Designing a minibinder against a Lactobacillales acetyltransferase

Target sequence: MIKKISQMTHTQLDRLMVIWLNSNSDAHEFIGQDYWKSHEVEVRAALPNAEIYVYETEDEILGFIGLIDNYIAGLFVDKAYRGLGIGRQLLAEAKKEKDDLQLQVFVKNTQAVTFYQSQDFAILTTQLDEKTNETELVMTWVKK

Starting binder: LRELVRKAFKEIRRIAEERGYRIEPGLYDFVVIYIIAENVRTKSPEEIFELLVEKGYIVPKPKN

Predicted structure:
Amino acid sequence: MIKKISQMTHTQLDRLMVIWLNSNSDAHEFIGQDYWKSHEVEVRAALPNAEIYVYETEDEILGFIGLIDNYIAGLFVDKAYRGLGIGRQLLAEAKKEKDDLQLQVFVKNTQAVTFYQSQDFAILTTQLDEKTNETELVMTWVKK
Amino acid sequence: LRELVRKAFKEIRRIAEERGYRIEPGLYDFVVIYIIAENVRTKSPEEIFELLVEKGYIVPKPKN
């Protein structure tokens, strides 16, 4: 079910971009969809250069995690398939090959904060995102 | 290219920490990956750090 993408196809990239936009728009209503849309070109160009694991069924990608080094650039699950353990499985895959992980998550995205805390991430610090005027948590996980 | 981007990102984070900078939070992790990928073959990590500061994706840490 989980697969590391070695060479991202155009079809895979299109699907990841849909999941990325919808997940961020849904989780971050306090920011607005136009913010995420305005960066779509840059994110589309970046995804092939990140370490990407996908959760897929026979027909479709349902979620993905993107990393660079030990940093989680994003973890996204199709809204229709949330609550099925996909996010936990993607994160578990990332944990297999890393001694520690770090990420940033908006404080107002309470579901994501709760999820990461349940996955043994701890709050390291807070920071203000000046472009959105929203507070983010820097969270870290260290392999025991 | 992916490995070059990963190594450059690691060095740029080290430079930022040394100089009291941080990557601006939000979606900019992917945008930073994009900018590194466009420049890693022609610029050093320090030059890319300076470019990221100029573009506003790496910013000084706020005063306490």

All structures and effects below come from a predictive model rather than measurement, and real binding may differ.

Problem: What does Ile33→Asp, in the binder's second helix, do to the starting design?

Solution: It is predicted to impair binding. Ile33 rests against the target's Ala46, Asn49 and Ile68, and with Asp the binder can no longer be placed reliably. A charge is probably costly to bury on this largely nonpolar patch. The starting design remains the running best.

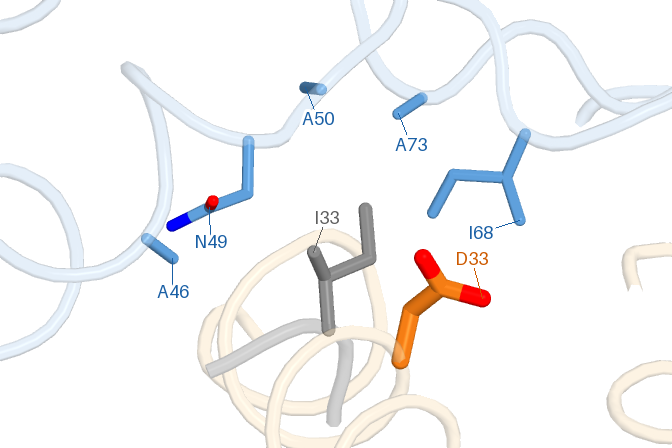
Ile33→Asp near the target's Ala46, Asn49 and Ile68, with the old side chain gray, the new one orange and target residues blue. Here and below, any dashes link polar atoms that lie close in one sampled model; the text counts only contacts that most of the models share.

Problem: How do Phe30→Val and Ile33→Leu fare together in that helix?

Solution: The modelled interaction gets weaker, and the pair is dropped. Phe30 sits among the target's Trp20, Val43, Ala46, Leu47, Ala73 and Phe76, but this candidate has no trustworthy placement. Val may underfill that hydrophobic pocket, or Leu may fit poorly where Ile did; their effects cannot be separated.

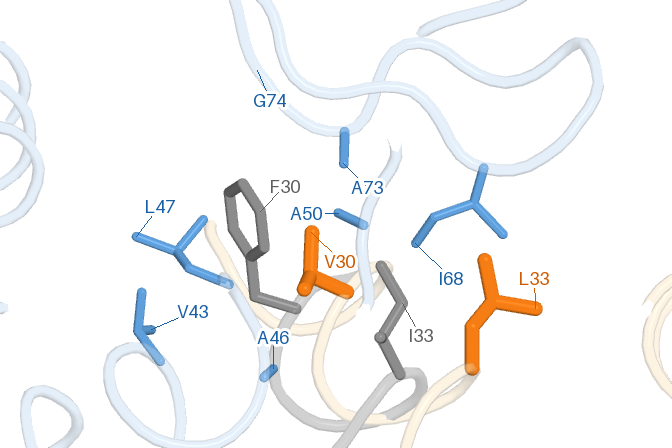
Phe30→Val and Ile33→Leu with the target's Val43, Ala46, Leu47, Ile68 and Ala73.

Problem: What follows from Phe9→Ile in the binder's first helix?

Solution: This replacement is predicted to impair binding and is discarded. Phe9 lies against the target's Ile68 and Tyr71, whereas Ile leaves the binder's position uncertain. Hydrophobicity alone seems insufficient, and the shape of the phenyl ring may matter.

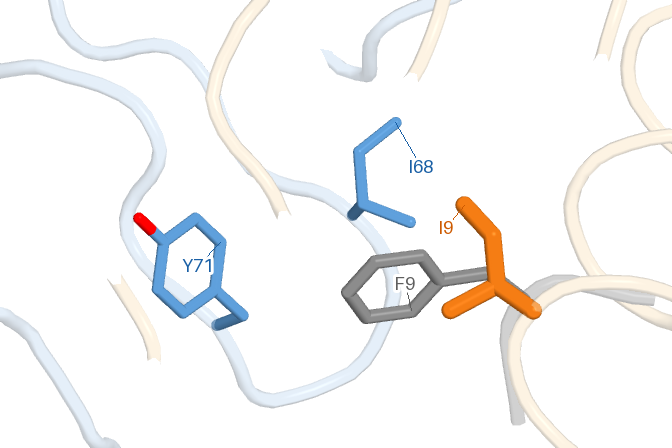
Phe9→Ile beside the target's Ile68 and Tyr71.

Problem: How does Val5→Leu, in the same helix, compare?

Solution: Predicted binding is about the same, so Val stays. Val5 only grazes the target's Asn49 and Ile68, while the longer Leu settles against both. The closer contact brings no evident gain.

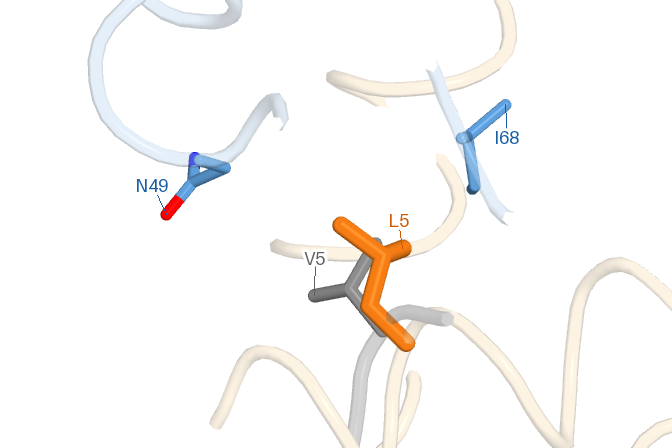
Val5→Leu beside the target's Asn49 and Ile68.

Problem: What is the effect of Gly56→Asp in a loop near the binder's C-terminus?

Solution: The modelled interaction hardly changes, and Gly is retained. Both residues only brush the target's Lys131. Asp could in principle pair with that positive charge, but no salt bridge appears.

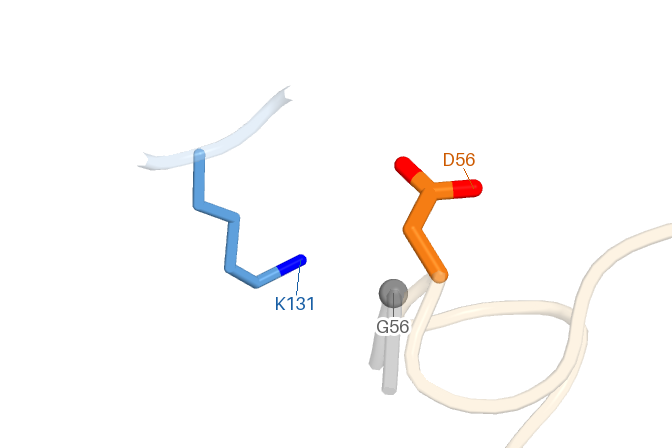
Gly56→Asp near the target's Lys131.

Problem: What happens with Leu27→His, in the loop before the binder's second helix?

Solution: Predicted binding holds level, and Leu stays. Leu27 contacts the target's Tyr35, Trp36 and His39. His keeps only the Tyr35 contact but adds a hydrogen bond to it, which may offset the lost packing.

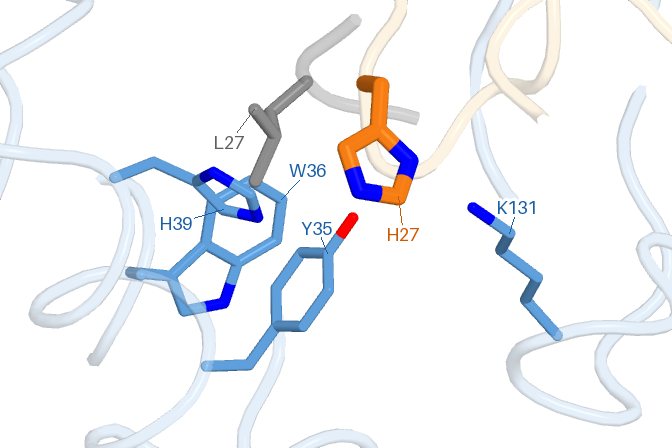
Leu27→His with the target's Tyr35, Trp36 and His39.

Problem: How does the candidate with Asp29→Ala, in the binder's second helix, fare?

Solution: It is predicted to improve binding and becomes the running best. Asp29 hydrogen bonds to the target's Tyr71 and presses against Tyr71 and Ala73. Ala gives up the bond but keeps the packing. Plausibly, the bond does not repay the cost of stripping water from a carboxylate, and Ala also suits a helix better.

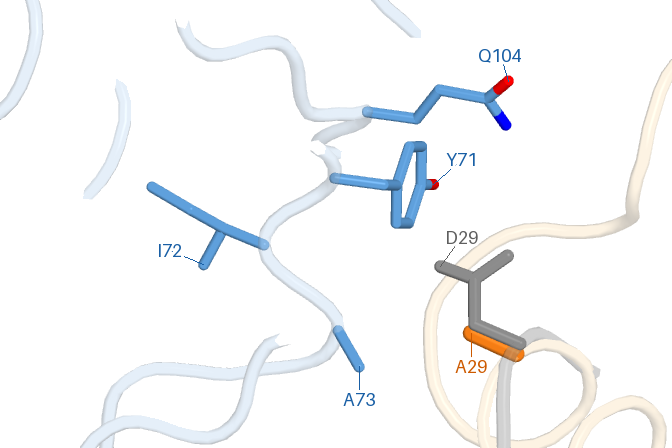
Asp29→Ala beside the target's Tyr71 and Ala73.

Problem: With Ala29 in place, what does Arg13→Lys do in the binder's first helix?

Solution: There is little change in the modelled interaction, so Arg stays. Arg13 hydrogen bonds to the target's Asn70 and leans on Tyr71, while Lys instead forms a salt bridge with Asp69. Elsewhere, the binder's Arg2 gains a hydrogen bond and its Arg22 loses one. These exchanges appear to balance.

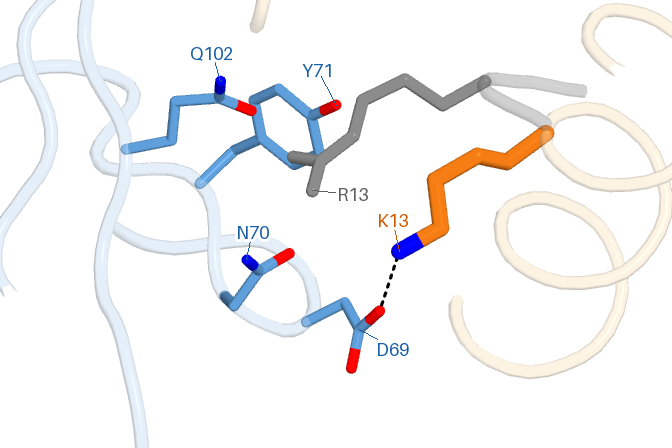
Arg13→Lys with the target's Asp69, Asn70 and Tyr71.

Problem: What about Arg2→Lys, at the start of that helix?

Solution: Predicted binding is essentially unchanged, and Arg is kept. Arg2 hydrogen bonds to the target's backbone at Ser6 and Pro48. Lys reaches the backbone at Ile5 instead, and both lie against Asn49. Either donor seems adequate, although with Lys the binder's Leu27 also loses some packing.

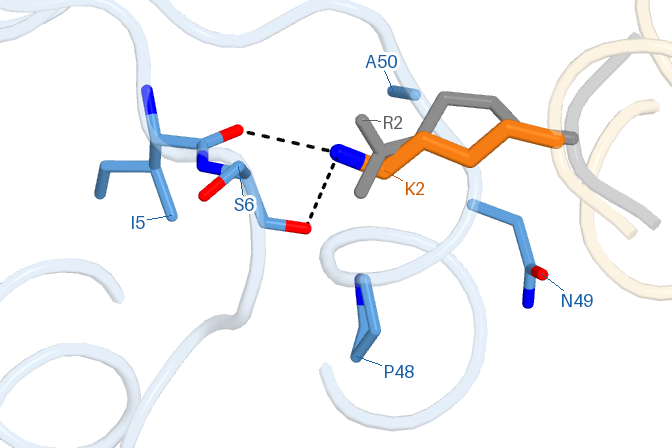
Arg2→Lys with the target's Ile5, Ser6, Pro48 and Asn49.

Problem: What does Leu1→Ile do at the binder's N-terminus?

Solution: The modelled interaction stays much as it was, and Ile is not adopted. Either side chain only skims the target's Asn49, so branching probably matters little. The binder's Arg2 gains a bond to the target's Ile5 backbone without evident benefit.

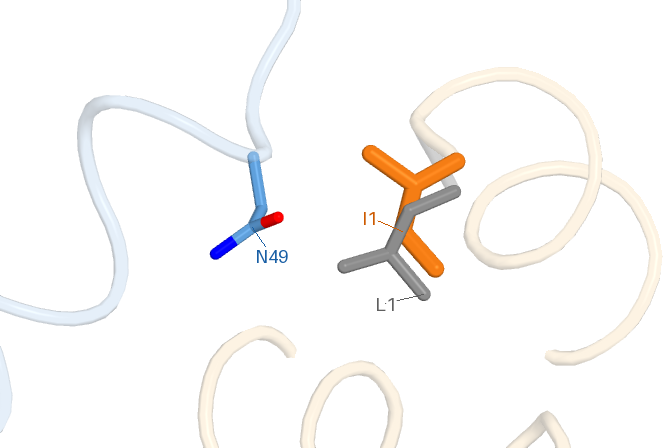
Leu1→Ile near the target's Asn49.

Problem: How does Phe30→Asp, in the binder's second helix, compare with the running best?

Solution: Binding is predicted to be impaired, so Phe stays. Here Phe30 contacts the target's Val43, Ala46, Leu47, Ala73 and Phe76, of which Asp retains only Val43. A new bond from the binder's Glu24 to the target's Glu130 backbone does not compensate. Together with the earlier Val-containing candidate, this suggests that the pocket needs a large nonpolar side chain.

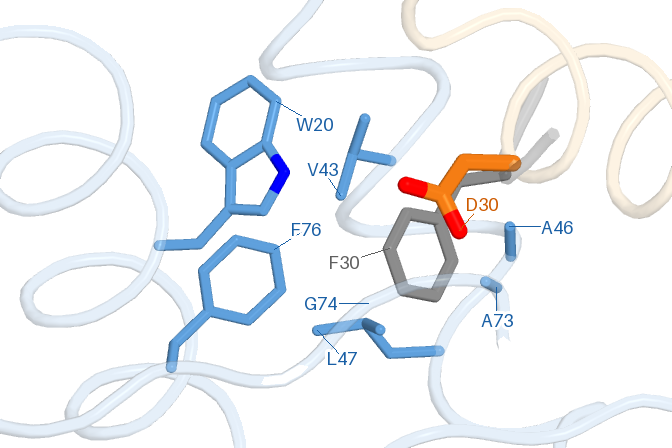
Phe30→Asp among the target's Trp20, Val43, Ala46, Leu47, Ala73 and Phe76.

Problem: What results from Leu1→Gln at the binder's N-terminus?

Solution: The modelled interaction gets stronger, making this the running best. Like Leu, Gln makes only glancing contact with the target's Asn49, so its own contacts do not explain the gain. Hydrogen bonds do appear elsewhere, from the binder's Arg2 to the target's Ala50 backbone and from the binder's Gly26 backbone to the target's Tyr71. The effect may be indirect.

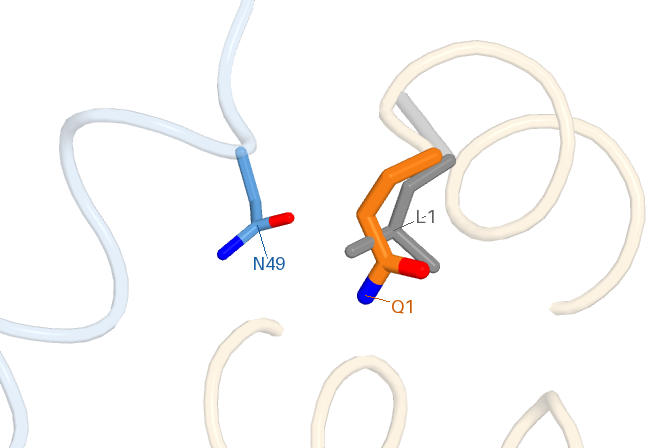
Leu1→Gln near the target's Asn49.

Problem: Building on Ala29 and Gln1, what does Pro25→Tyr do in the loop before the binder's second helix?

Solution: Tyr is predicted to improve binding and joins the running best. Both residues lie against the target's Tyr71 and Gln104, but Tyr adds a hydrogen bond from its backbone to Gln104, as does the binder's Ile23. Pro restricts the chain and lacks an amide hydrogen, so replacing it may let the loop settle along this target strand. The gain comes despite lost bonds from the binder's Gly26 and Tyr28.

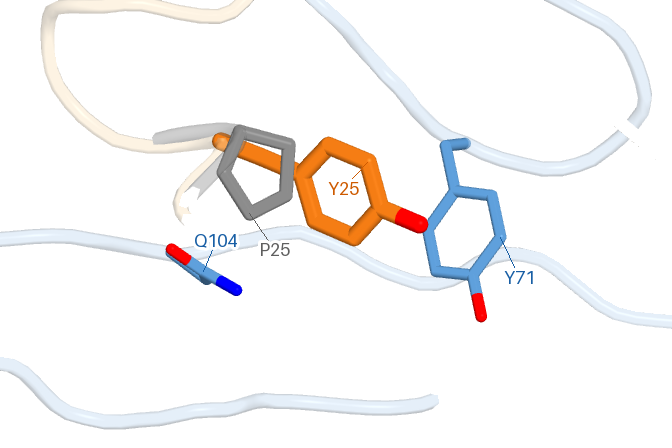
Pro25→Tyr beside the target's Tyr71 and Gln104.

Problem: How does Gly26→Gln fare in the same binder loop?

Solution: The modelled interaction weakens, and Gly is retained. The backbone of Gly26 now hydrogen bonds to the target's Gln104. The new side chain touches the target's Gln104 and Phe106, but that bond disappears, along with bonds from the binder's Ile23 to Gln104 and its Arg22 to the target's Gln127. The loop probably relies on glycine's small size or flexibility.

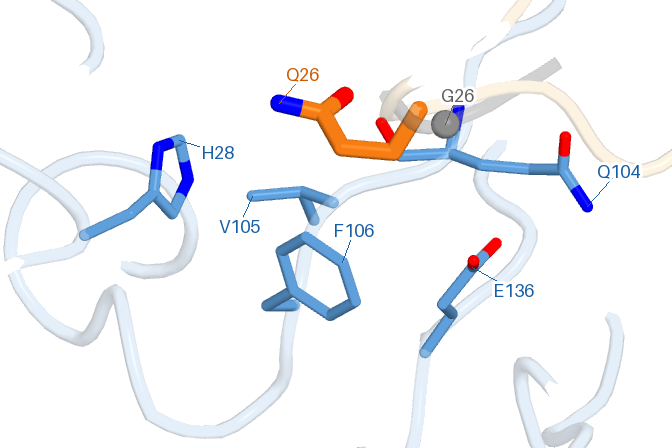
Gly26→Gln with the target's Gln104 and Phe106.

Problem: What is the outcome of Phe9→Tyr in the binder's first helix?

Solution: It is predicted to impair binding, and Phe remains. Phe9 here contacts the target's Ile68, Asp69 and Tyr71. Tyr loses the Tyr71 contact, and the binder's Ile23, Tyr25 and Gly26 lose their backbone bonds to the target's Gln104. The extra hydroxyl may shift the binder. As Ile also fared worse, the site seems to prefer an unsubstituted ring.

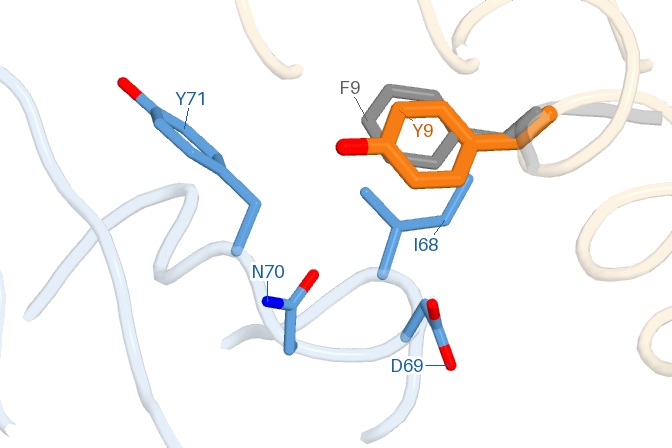
Phe9→Tyr beside the target's Ile68, Asp69 and Tyr71.

Problem: What does Lys10→Tyr, one step along that helix, bring?

Solution: A weaker modelled interaction, so Lys stays. Lys10 lies against the target's Asp69, which Tyr scarcely reaches. The binder's Ile23 and Gly26 also lose their bonds to the target's Gln104, although new bonds form near both ends of the binder. A flexible, positive side chain probably suits the acidic Asp69 better, even without a salt bridge.

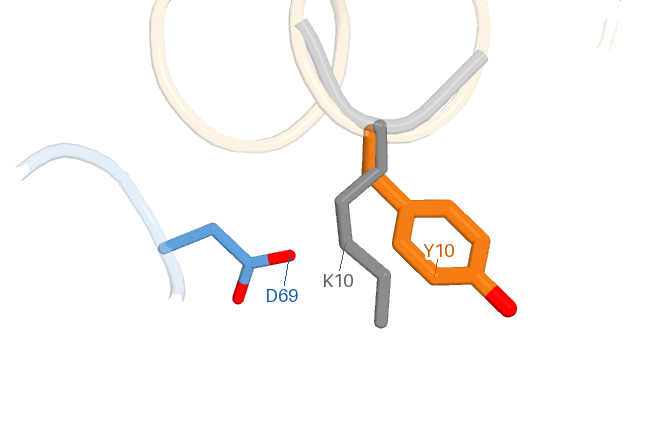
Lys10→Tyr near the target's Asp69.

Problem: How does Leu27→Ile compare, in the loop before the binder's second helix?

Solution: This candidate is predicted to improve binding and takes over as the running best. Leu27 now touches the target's Ile31, Tyr35, Trp36 and Phe106. Ile keeps the aromatic partners and loses Ile31, so the contacts do not explain the gain. Branching closer to the backbone might steady the loop.

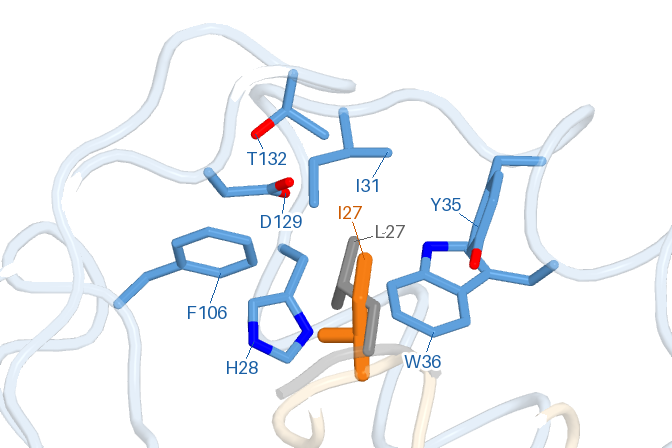
Leu27→Ile among the target's Ile31, Tyr35, Trp36 and Phe106.

Problem: What happens when Ile23→Gly, in the binder's strand, is combined with Glu24→Leu in the adjoining loop?

Solution: The modelled interaction gets stronger, and both replacements enter the running best. Before, the backbone of Ile23 bonds to the target's Gln104, and Glu24 sits near the target's similarly charged Asp129 and Glu136. Now Gly23 bonds through its backbone to the target's Gln127, while Leu24 takes up the backbone bond to Gln104 and rests on the target's Lys131. The binder's Arg22 also trades a bond to the target's Gln127 for a salt bridge with Glu130. Relief of charge repulsion and a freer backbone could both help, but neither replacement is tested alone.

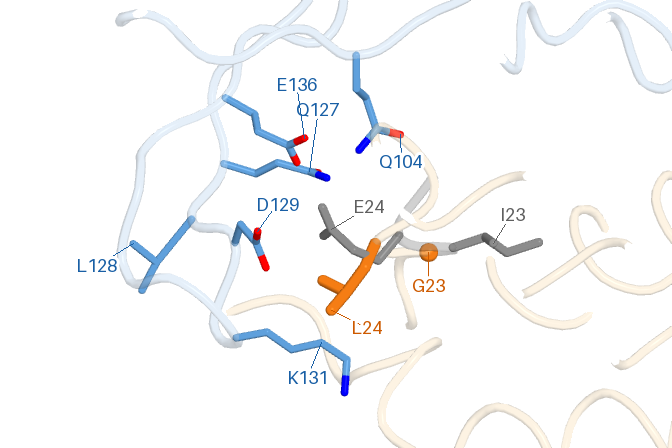
Ile23→Gly and Glu24→Leu with the target's Gln104, Gln127, Asp129, Lys131 and Glu136.

This candidate is the best overall, carrying Leu1→Gln, Ile23→Gly, Glu24→Leu, Pro25→Tyr, Leu27→Ile and Asp29→Ala. It is predicted to bind far better than the starting design, and its interface is modelled with confidence.

Final binder: QRELVRKAFKEIRRIAEERGYRGLYGIYAFVVIYIIAENVRTKSPEEIFELLVEKGYIVPKPKN

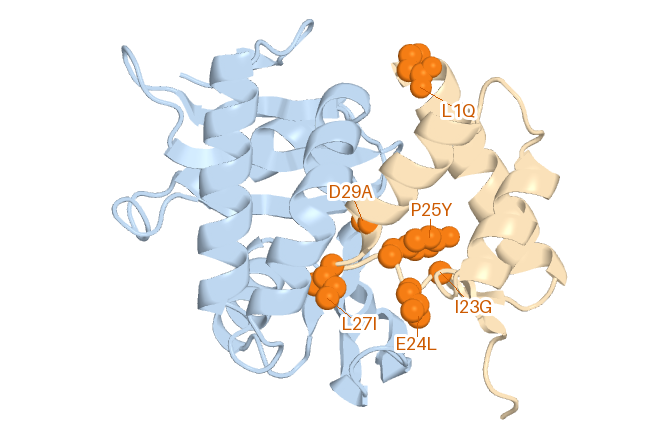
The whole final complex, with the target pale blue, the binder pale orange and side chains that differ from the start as orange spheres.

The predictions favor a hydrophobic core on the binder's second helix: Phe30 in the target pocket lined by Trp20, Val43, Leu47 and Phe76, Ile33 against the target's Ala46 and Ile68, and a small, uncharged Ala29 by the target's Tyr71 and Ala73. Asp is disfavored at all three positions. On the first helix, they favor Phe9 over Ile or Tyr against the target's Ile68 and Tyr71, and Lys10 over Tyr beside the target's Asp69. Binder positions 2 and 13 accept Arg or Lys, and Gln is preferred at position 1 for unclear reasons.

In the binder's strand and loop, the predictions favor backbone hydrogen bonds to the target's Gln104 and Gln127, with Gly23 and Leu24 as a pair, Tyr rather than Pro at 25, Gly at 26, and Ile27 against the target's Tyr35, Trp36 and Phe106. The likely things to avoid are added bulk at binder position 26, negative charge facing the target's Asp129 and Glu136, and charged or undersized side chains in the pocket that holds the binder's Phe30.